Tuning a nanobody against a Parvularcula Hpt domain

An asparagine sits on a helix of our target, an Hpt domain-containing protein from Parvularcula, offering its amide for hydrogen bonds beside a patch of oily side chains. The binder is a nanobody, and both chains are numbered sequentially. All structures and binding effects here are computed estimates, untested by experiment.

Target sequence: MGQIIDDEQITMLVQGAGVEAVIPILEAYWESNDELTAALEKGISAESPTDIAATAHGLKGSSANLGAMLVADRAKEIELAAKSGDLNMVRELFQKLPKDIAETRTAFDAIIESAAA

Starting nanobody: QVQLVESGGGLVQAGGSLRLSCAASERTYIVFAMGWFRQAPGKEREFVAAISLKVPITDYADSVKGRFTISRDNNKNTISLQMNSLKPEDTAVYYCAAGNGLLQLSREEGYDHWGQGTQVTVSS

Co-folded model of the target and the binder:
């Protein structure tokens, strides 16, 4: 099993600017995940590998930047499947994404709760 | 696809001011940050300033702090760079960039989309 999160960047931000600075960043990430997931679904329904790959690329980048490695790895798989034209694989991988996001949220929430204590 | 269009470059005397603008196309849900990079002849491209489109965070290169201000138009997918107290060393092609990072906005690797660049020339 791969890493759910890499907490290095979030830990450094908590240490440097406090947990209050981290909370709005995480909220922005969750909001953008909702938008990107909806865009992925639209690209899949339209059978558009180009739109799927572009959206998955964005999700991969924002997730890796924040340290959300499980989501970044899934998004990378979706991007690669879309670039190869394998829409069946895209659909299969997309079905797993909600659980990946939920596990990631739980992991980040644990960090926030620990830092706020 | 995100497309970036820069404007506002030109020639100005040292000590003067310029304001650059960059407009991003639609699909803003895949753009989390926008910024400016610059490249002088014979030099590597360097970070100038960036702004998050998702949280109230800005970042500046040390060489421009206090002189340059990056801002976002609340009603448009447009960022601006106000450049005051310009020096000959600020002469460069200025590139608008957009990407999907929430952190480390000064890192070039976080930007996937780049404009064509606009020339800024500061004469002594």
């Amino acid at each position: 099993m791969g890493q759910i999160i890499d907490d290095e960047q979030i830990t450094m931000l908590v240490q440097g600017a406090g947990v209050e600075a981290v909370i709005p960043i995480l909220e922005a990430y969750w909001e953008s995940n909702d938008e990107l997931t909806a865009a992925l679904e639209k690209g899949i329904s339209a059978e558009s590998p180009t739109d799927i790959a572009a959206t998955a690329h964005g999700l991969k980048g924002s997730s890796a930047n924040l340290g959300a490695m499980l989501v970044a790895d899934r998004a990378k798989e979706i991007e690669l499947a879309a670039k190869s034209g394998d829409l069946n694989m895209v659909r299969e991988l997309f079905q797993k994404l909600p659980k990946d996001i939920a596990e990631t949220r739980t992991a980040f929430d644990a960090i926030i709760e620990s830092a706020a204590a | 696809q995100v497309q970036l269009v820069e404007s506002g470059g030109g020639l100005v005397q040292a000590g003067g001011s310029l304001r650059l603008s960059c407009a991003a196309s639609e699909r803003t849900y895949i753009v989390f940050a926008m910024g400016w990079f610059r490249q002088a002849p014979g030099k590597e491209r360097e970070f100038v300033a960036a702004i998050s489109l998702k949280v109230p965070i800005t970042d500046y290169a040390d060489s421009v702090k206090g002189r340059f201000t990056i801002s976002r138009d609340n009603n448009k997918n447009t960022i601006s760079l106000q450049m005051n107290s310009l020096k000959p060393e600020d002469t460069a092609v200025y590139y608008c960039a957009a990407g999907n990072g929430l952190l480390q906005l000064s890192r070039e690797e976080g930007y996937d989309h780049w404009g064509q660049g606009t020339q800024v020339t500061v004469s002594s």

The nanobody's CDR3 loop meets that asparagine, Asn65, while CDR1 lies against the target's Ser32, Leu36 and Ala39, and CDR2 reaches Ile25 and Glu35. Each trial makes replacements in the template, the best nanobody so far, and is compared with it.

Q: Is any binding penalty predicted from Asp112→Trp?

A: Yes, a penalty. In CDR3, Asp112 hydrogen-bonds to the target's His57, whereas tryptophan only leans against His57 and Gly58. The binder's Gln104 also trades its bond to Gln9 for one to the Asn65 backbone. Ring contact seems a poor substitute for the polar pairing.

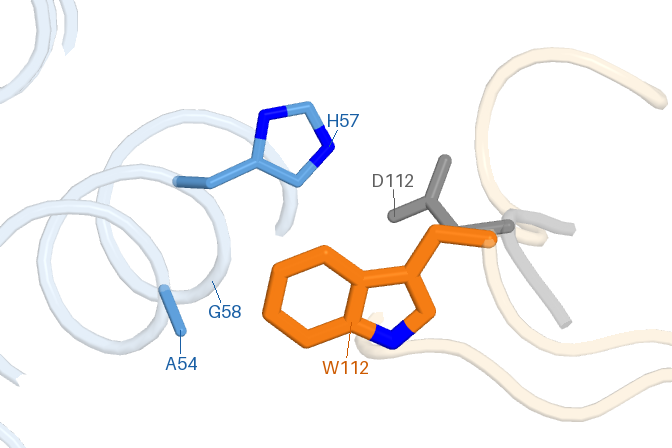
Asp112→Trp near Ala54, His57 and Gly58, with the old side chain gray, the new one orange and target residues blue. The close-ups each come from a single predicted structure, whose polar contacts are dashed; a bond that most other predictions lack is treated as absent in the text.

Q: Is the Tyr29→Phe/Asp112→Glu variant likely to gain or lose affinity?

A: It is predicted to lose. Tyr29 in CDR1 rests against the target's Leu36 and Ala39, while phenylalanine just grazes Ala39 and Ala54. Glutamate keeps the charge at 112 and touches His57, but without the hydrogen bond. This trial alone cannot divide the blame.

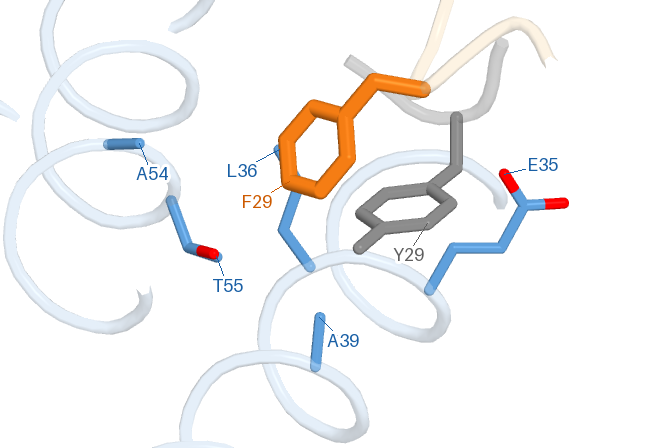
Tyr29→Phe with the target's Leu36, Ala39 and Ala54.

Q: Suppose only Tyr29→Phe were present. Would this be a poorer binder?

A: No, it is predicted to be about as good, and the template stays. Phe29 makes no lasting target contact, though the binder's Val55 now meets Pro24. Tyrosine's contacts appear dispensable, which points toward Glu112 as the trouble in the previous pair.

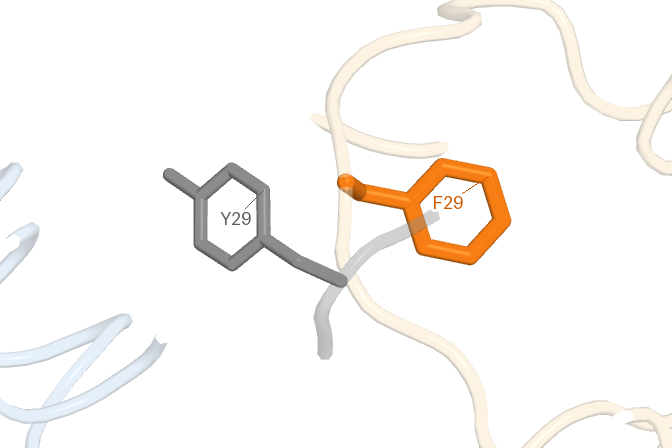
Tyr29→Phe, with the old binder laid onto the new pose and no target residue close enough to draw.

Q: Does Ile30→Thr make the modeled binder stickier?

A: No, less sticky. Ile30 in CDR1 nestles against the target's Leu36, but the smaller, polar threonine merely brushes Glu35. Some CDR3 contacts shift too. The loss probably reflects giving up a match between two oily side chains.

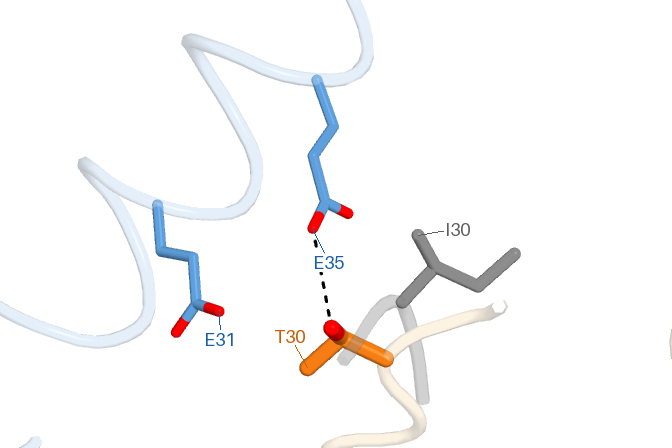
Ile30→Thr near the target's Glu31 and Glu35, with the old binder laid onto the new pose.

Q: Does Leu103→Gly carry a predicted binding penalty?

A: Yes, a large one. Leu103 in CDR3 fits against the target's Ile25 and Leu66 while its backbone bonds to Asn65. With glycine, the complex cannot be placed reliably. Removing the side chain presumably uncovers the oily patch and loosens the loop.

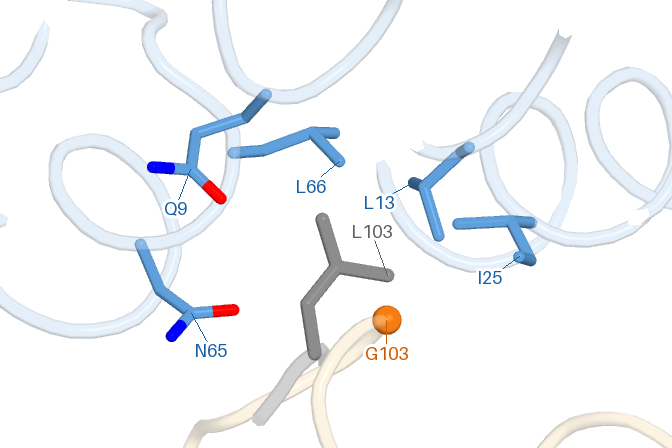
Leu103→Gly with the target's Ile25, Asn65 and Leu66.

Q: Should we expect Gly101→Ile to gain or lose affinity?

A: Expect a gain. Gly101 in CDR3 hardly reaches the target's Asn65, while isoleucine settles against it. The branched side chain adds contact surface and may also steady the loop. This variant becomes the template.

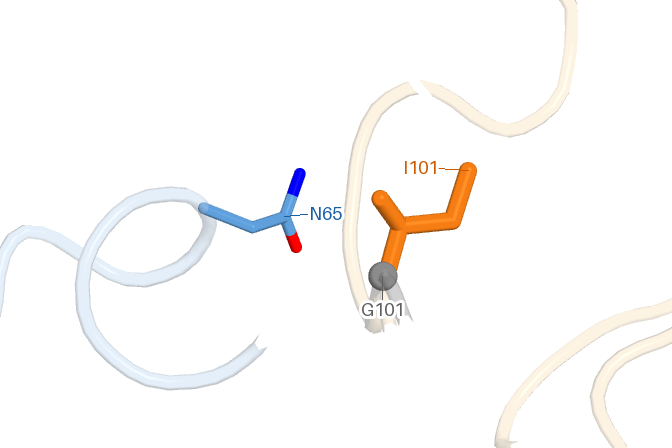
Gly101→Ile beside the target's Asn65.

Q: With Phe32→Leu/Ile57→Ala, would the nanobody bind more poorly?

A: No, it is predicted to bind better. In CDR1, Phe32 touches the target's Ser32 and Ser62, and leucine keeps only Ser32. In CDR2, alanine gives up Ile57's contact with Ile25. Lost contacts don't explain a gain, and neither replacement can be credited alone. Both join Ile101 in the template.

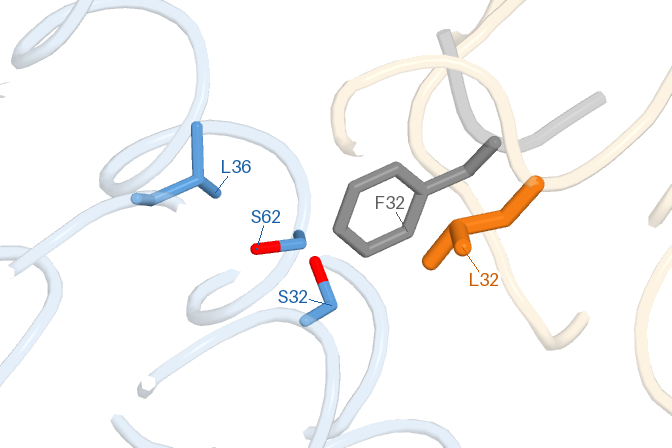
Phe32→Leu with the target's Ser32, Leu36 and Ser62.

Q: Is Leu32→Phe/Ser52→Leu predicted to make the binder stickier?

A: No, less sticky. The restored phenylalanine regains the target's Ser62, while position 52 in CDR2 makes no sustained contact as either residue. The binder's Asn100 loses its bond to the Gly58 backbone and its fit against Ser62. The ring may crowd Asn100, but Leu52 could also be responsible.

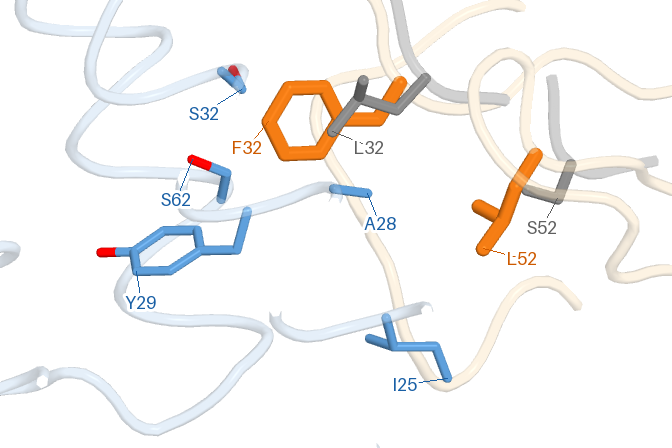
Leu32→Phe/Ser52→Leu with the target's Ile25, Ala28, Tyr29, Ser32 and Ser62.

Q: Is there a computed penalty for Lys54→Tyr?

A: Yes, a heavy one. Lys54 in CDR2, initially paired with the target's Glu35, forms a salt bridge with Glu31 in the current template. The tyrosine variant yields no trustworthy binding arrangement. A neutral ring cannot balance those acids, so the lost charge is a likely cause.

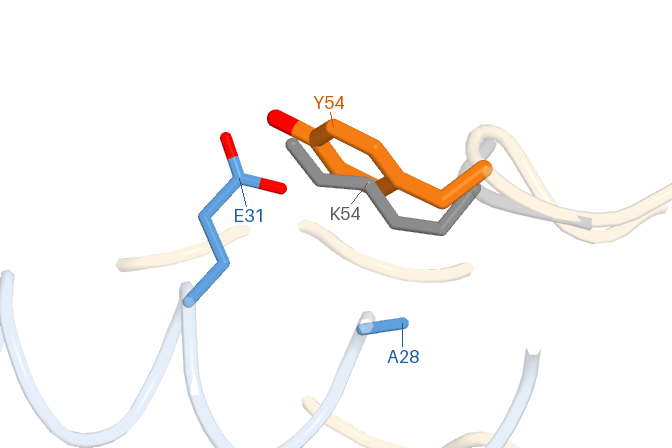
Lys54→Tyr near the target's Ala28 and Glu31, with the variant laid onto the earlier design's pose.

Q: Which way is affinity likely to move with Ala57→Lys/Ile101→Thr?

A: The prediction is downward. Neither alanine nor lysine at 57 holds on to the target. Threonine at 101 exchanges isoleucine's snug contact with Asn65 for a hydrogen bond. That bond may not repay the cost of shedding water, though the lysine's share is unknown.

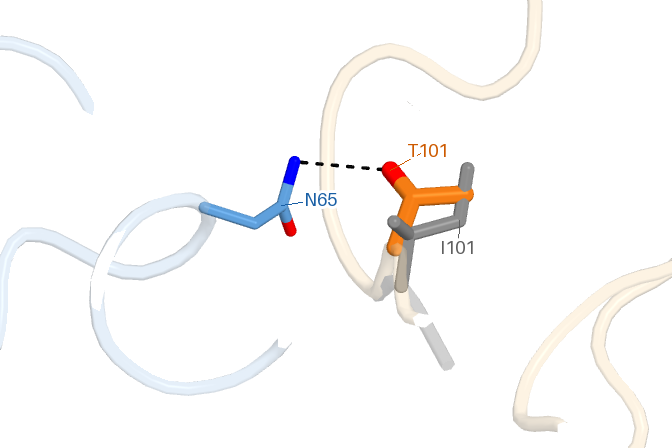
Ile101→Thr beside the target's Asn65.

Q: Suppose we make Ile101→Leu/Leu103→Gly. Is a poorer binder predicted?

A: Yes, a far poorer one. Leu101 lies against the target's Asn65 as isoleucine does. Gly103 keeps the backbone bond to Asn65 but abandons Ile25 and Leu66, and the binder's Leu102 picks up Leu66. Given the earlier glycine result, position 103 is the main suspect.

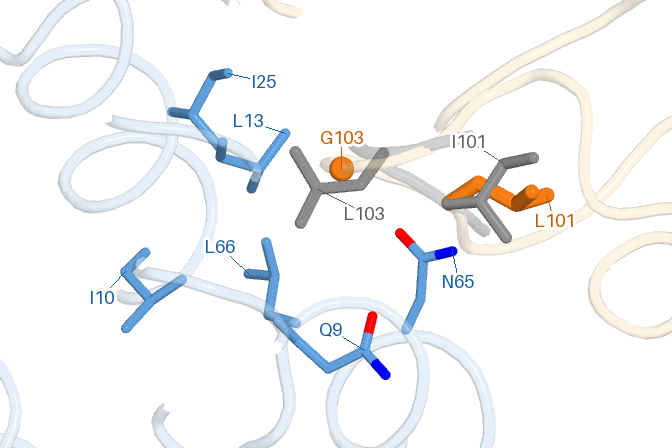
Ile101→Leu/Leu103→Gly with the target's Ile25, Asn65 and Leu66.

Q: Does Leu103→Gly alone make the current template stickier?

A: No, it is predicted to be much less sticky, so glycine needs no help from Leu101 to do harm. The backbone bond survives, and the binder's Gln104 and Arg107 add bonds to Asn65 and Gln9, respectively. These apparently cannot make up for leucine's grip on Ile25 and Leu66.

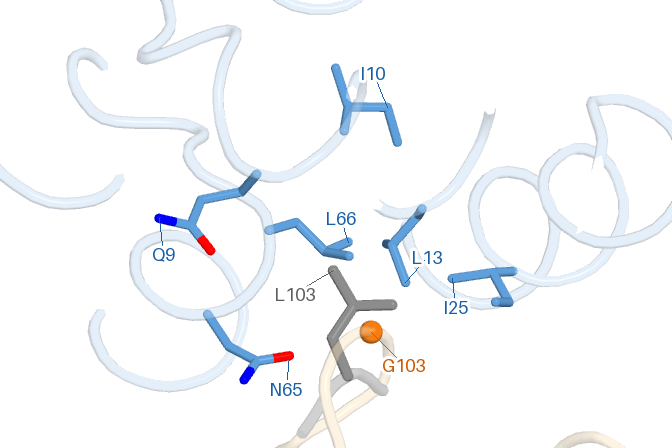
Leu103→Gly with the target's Gln9, Ile25, Asn65 and Leu66.

Q: Any predicted penalty from Leu103→Trp?

A: None, and no bonus either, so the template keeps leucine. Tryptophan leaves the target's Ile25 and Leu66 for Gln9, Met12, Leu13 and Asn65, keeping the backbone bond and adding one to Asn65's own backbone. The binder's Leu102 takes up Leu66, while Asn100 loses its Gly58 bond. Position 103 seems to need hydrophobic bulk more than one exact shape.

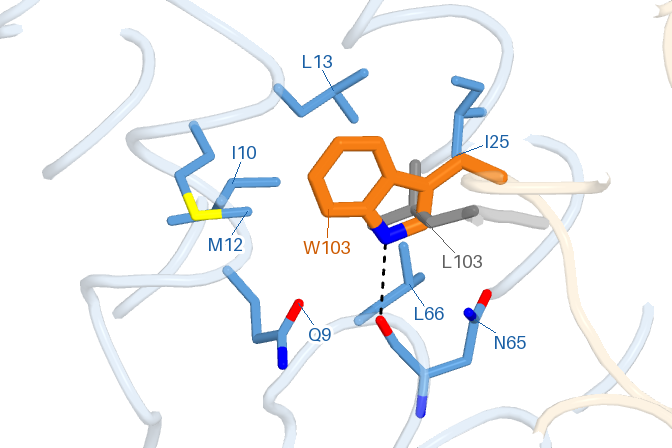
Leu103→Trp with the target's Gln9, Met12, Leu13, Ile25, Asn65 and Leu66.

Q: Is Val55→Ile likely to raise or lower affinity?

A: Likely neither; predicted affinity holds, and valine stays. Val55 in CDR2 skims the target's Pro24 and Ile25, and isoleucine adds only a glancing touch on Ala28. One more carbon at this edge probably buries too little to matter.

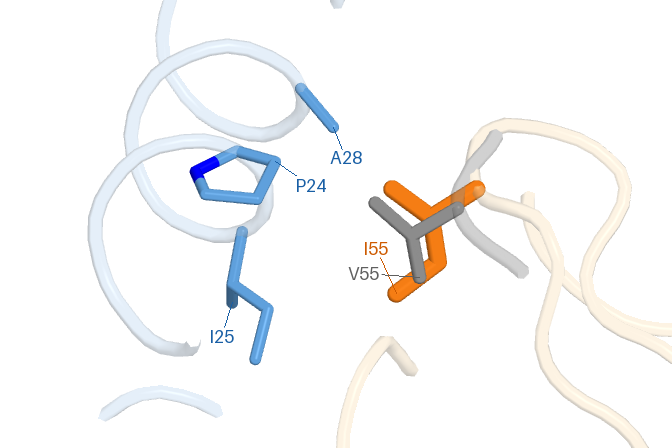
Val55→Ile near the target's Pro24, Ile25 and Ala28.

Q: If Asn100→Leu/Ile101→Ser were present, would modeled binding be poorer?

A: Yes, far poorer. Asn100 in CDR3 bonds to the backbone of the target's Gly58 and makes a backbone-to-backbone bond with Ser62. Leucine touches both but bonds to neither. Serine at 101, meanwhile, scarcely reaches Asn65. Either loss, or both, could account for the drop.

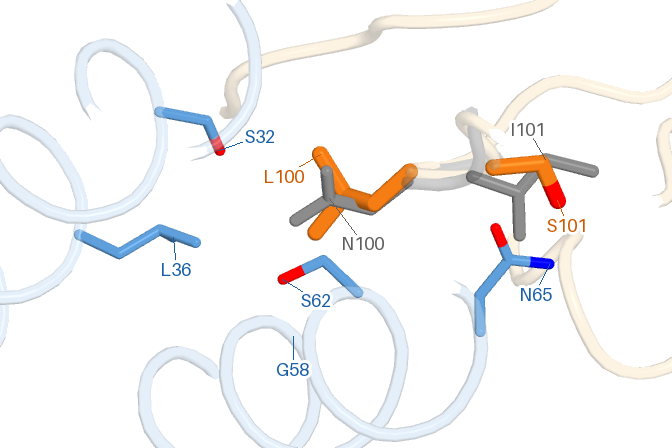
Asn100→Leu/Ile101→Ser with the target's Gly58, Ser62 and Asn65.

Q: Would Ile101→His/Leu102→Ser make the binder stickier?

A: No, it is predicted to be far less sticky. In the template, Ile101 covers the target's Asn65, while Leu102 tucks against Ile25, Ala28 and Tyr29 and bonds to Asn65 through its backbone. The variant gives no dependable model of the complex. Making both positions polar plausibly strips CDR3 of hydrophobic anchorage, though their separate effects are unknown.

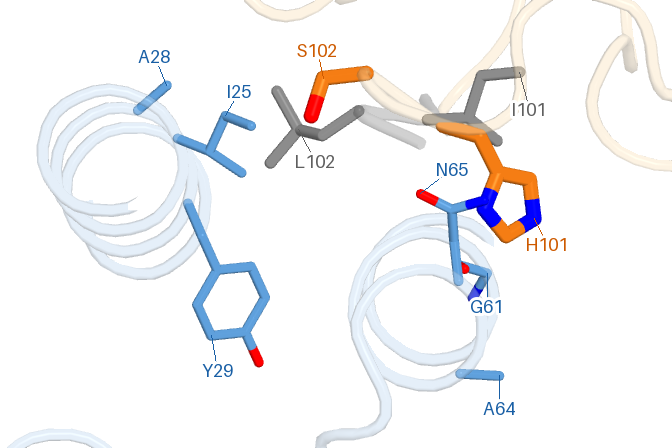
Ile101→His/Leu102→Ser near the target's Ile25, Ala28, Tyr29 and Asn65, with the variant laid onto the earlier design's pose.

The best design overall carries Phe32→Leu/Ile57→Ala/Gly101→Ile. It is predicted to bind far better than the starting nanobody, with moderate confidence in its modeled interface.

Final nanobody: QVQLVESGGGLVQAGGSLRLSCAASERTYIVLAMGWFRQAPGKEREFVAAISLKVPATDYADSVKGRFTISRDNNKNTISLQMNSLKPEDTAVYYCAAGNILLQLSREEGYDHWGQGTQVTVSS

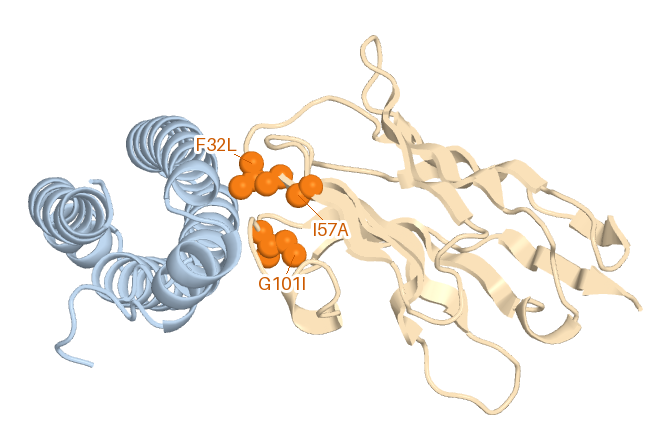
The whole final complex, with the target pale blue, the binder pale orange and side chains that differ from the start as orange spheres.

For this target, the predictions favor a hydrophobic run in CDR3: isoleucine at 101 against the target's Asn65, leucine at 102 against Ile25, Ala28 and Tyr29, and a bulky leucine or tryptophan at 103. The backbones of 102 and 103 bond to Asn65. Around this core they favor the binder's oily Ile30 against Leu36, positive Lys54 near Glu31, and short, polar Asn100 and Asp112, although the evidence for 100 and 102 comes from paired replacements. Leu32 and Ala57 are favored as a pair, while positions 29 and 55 tolerate a conservative swap. Above all, the predictions argue against emptying position 103, losing the charge at 54, or trading the hydrophobic contacts for small polar side chains.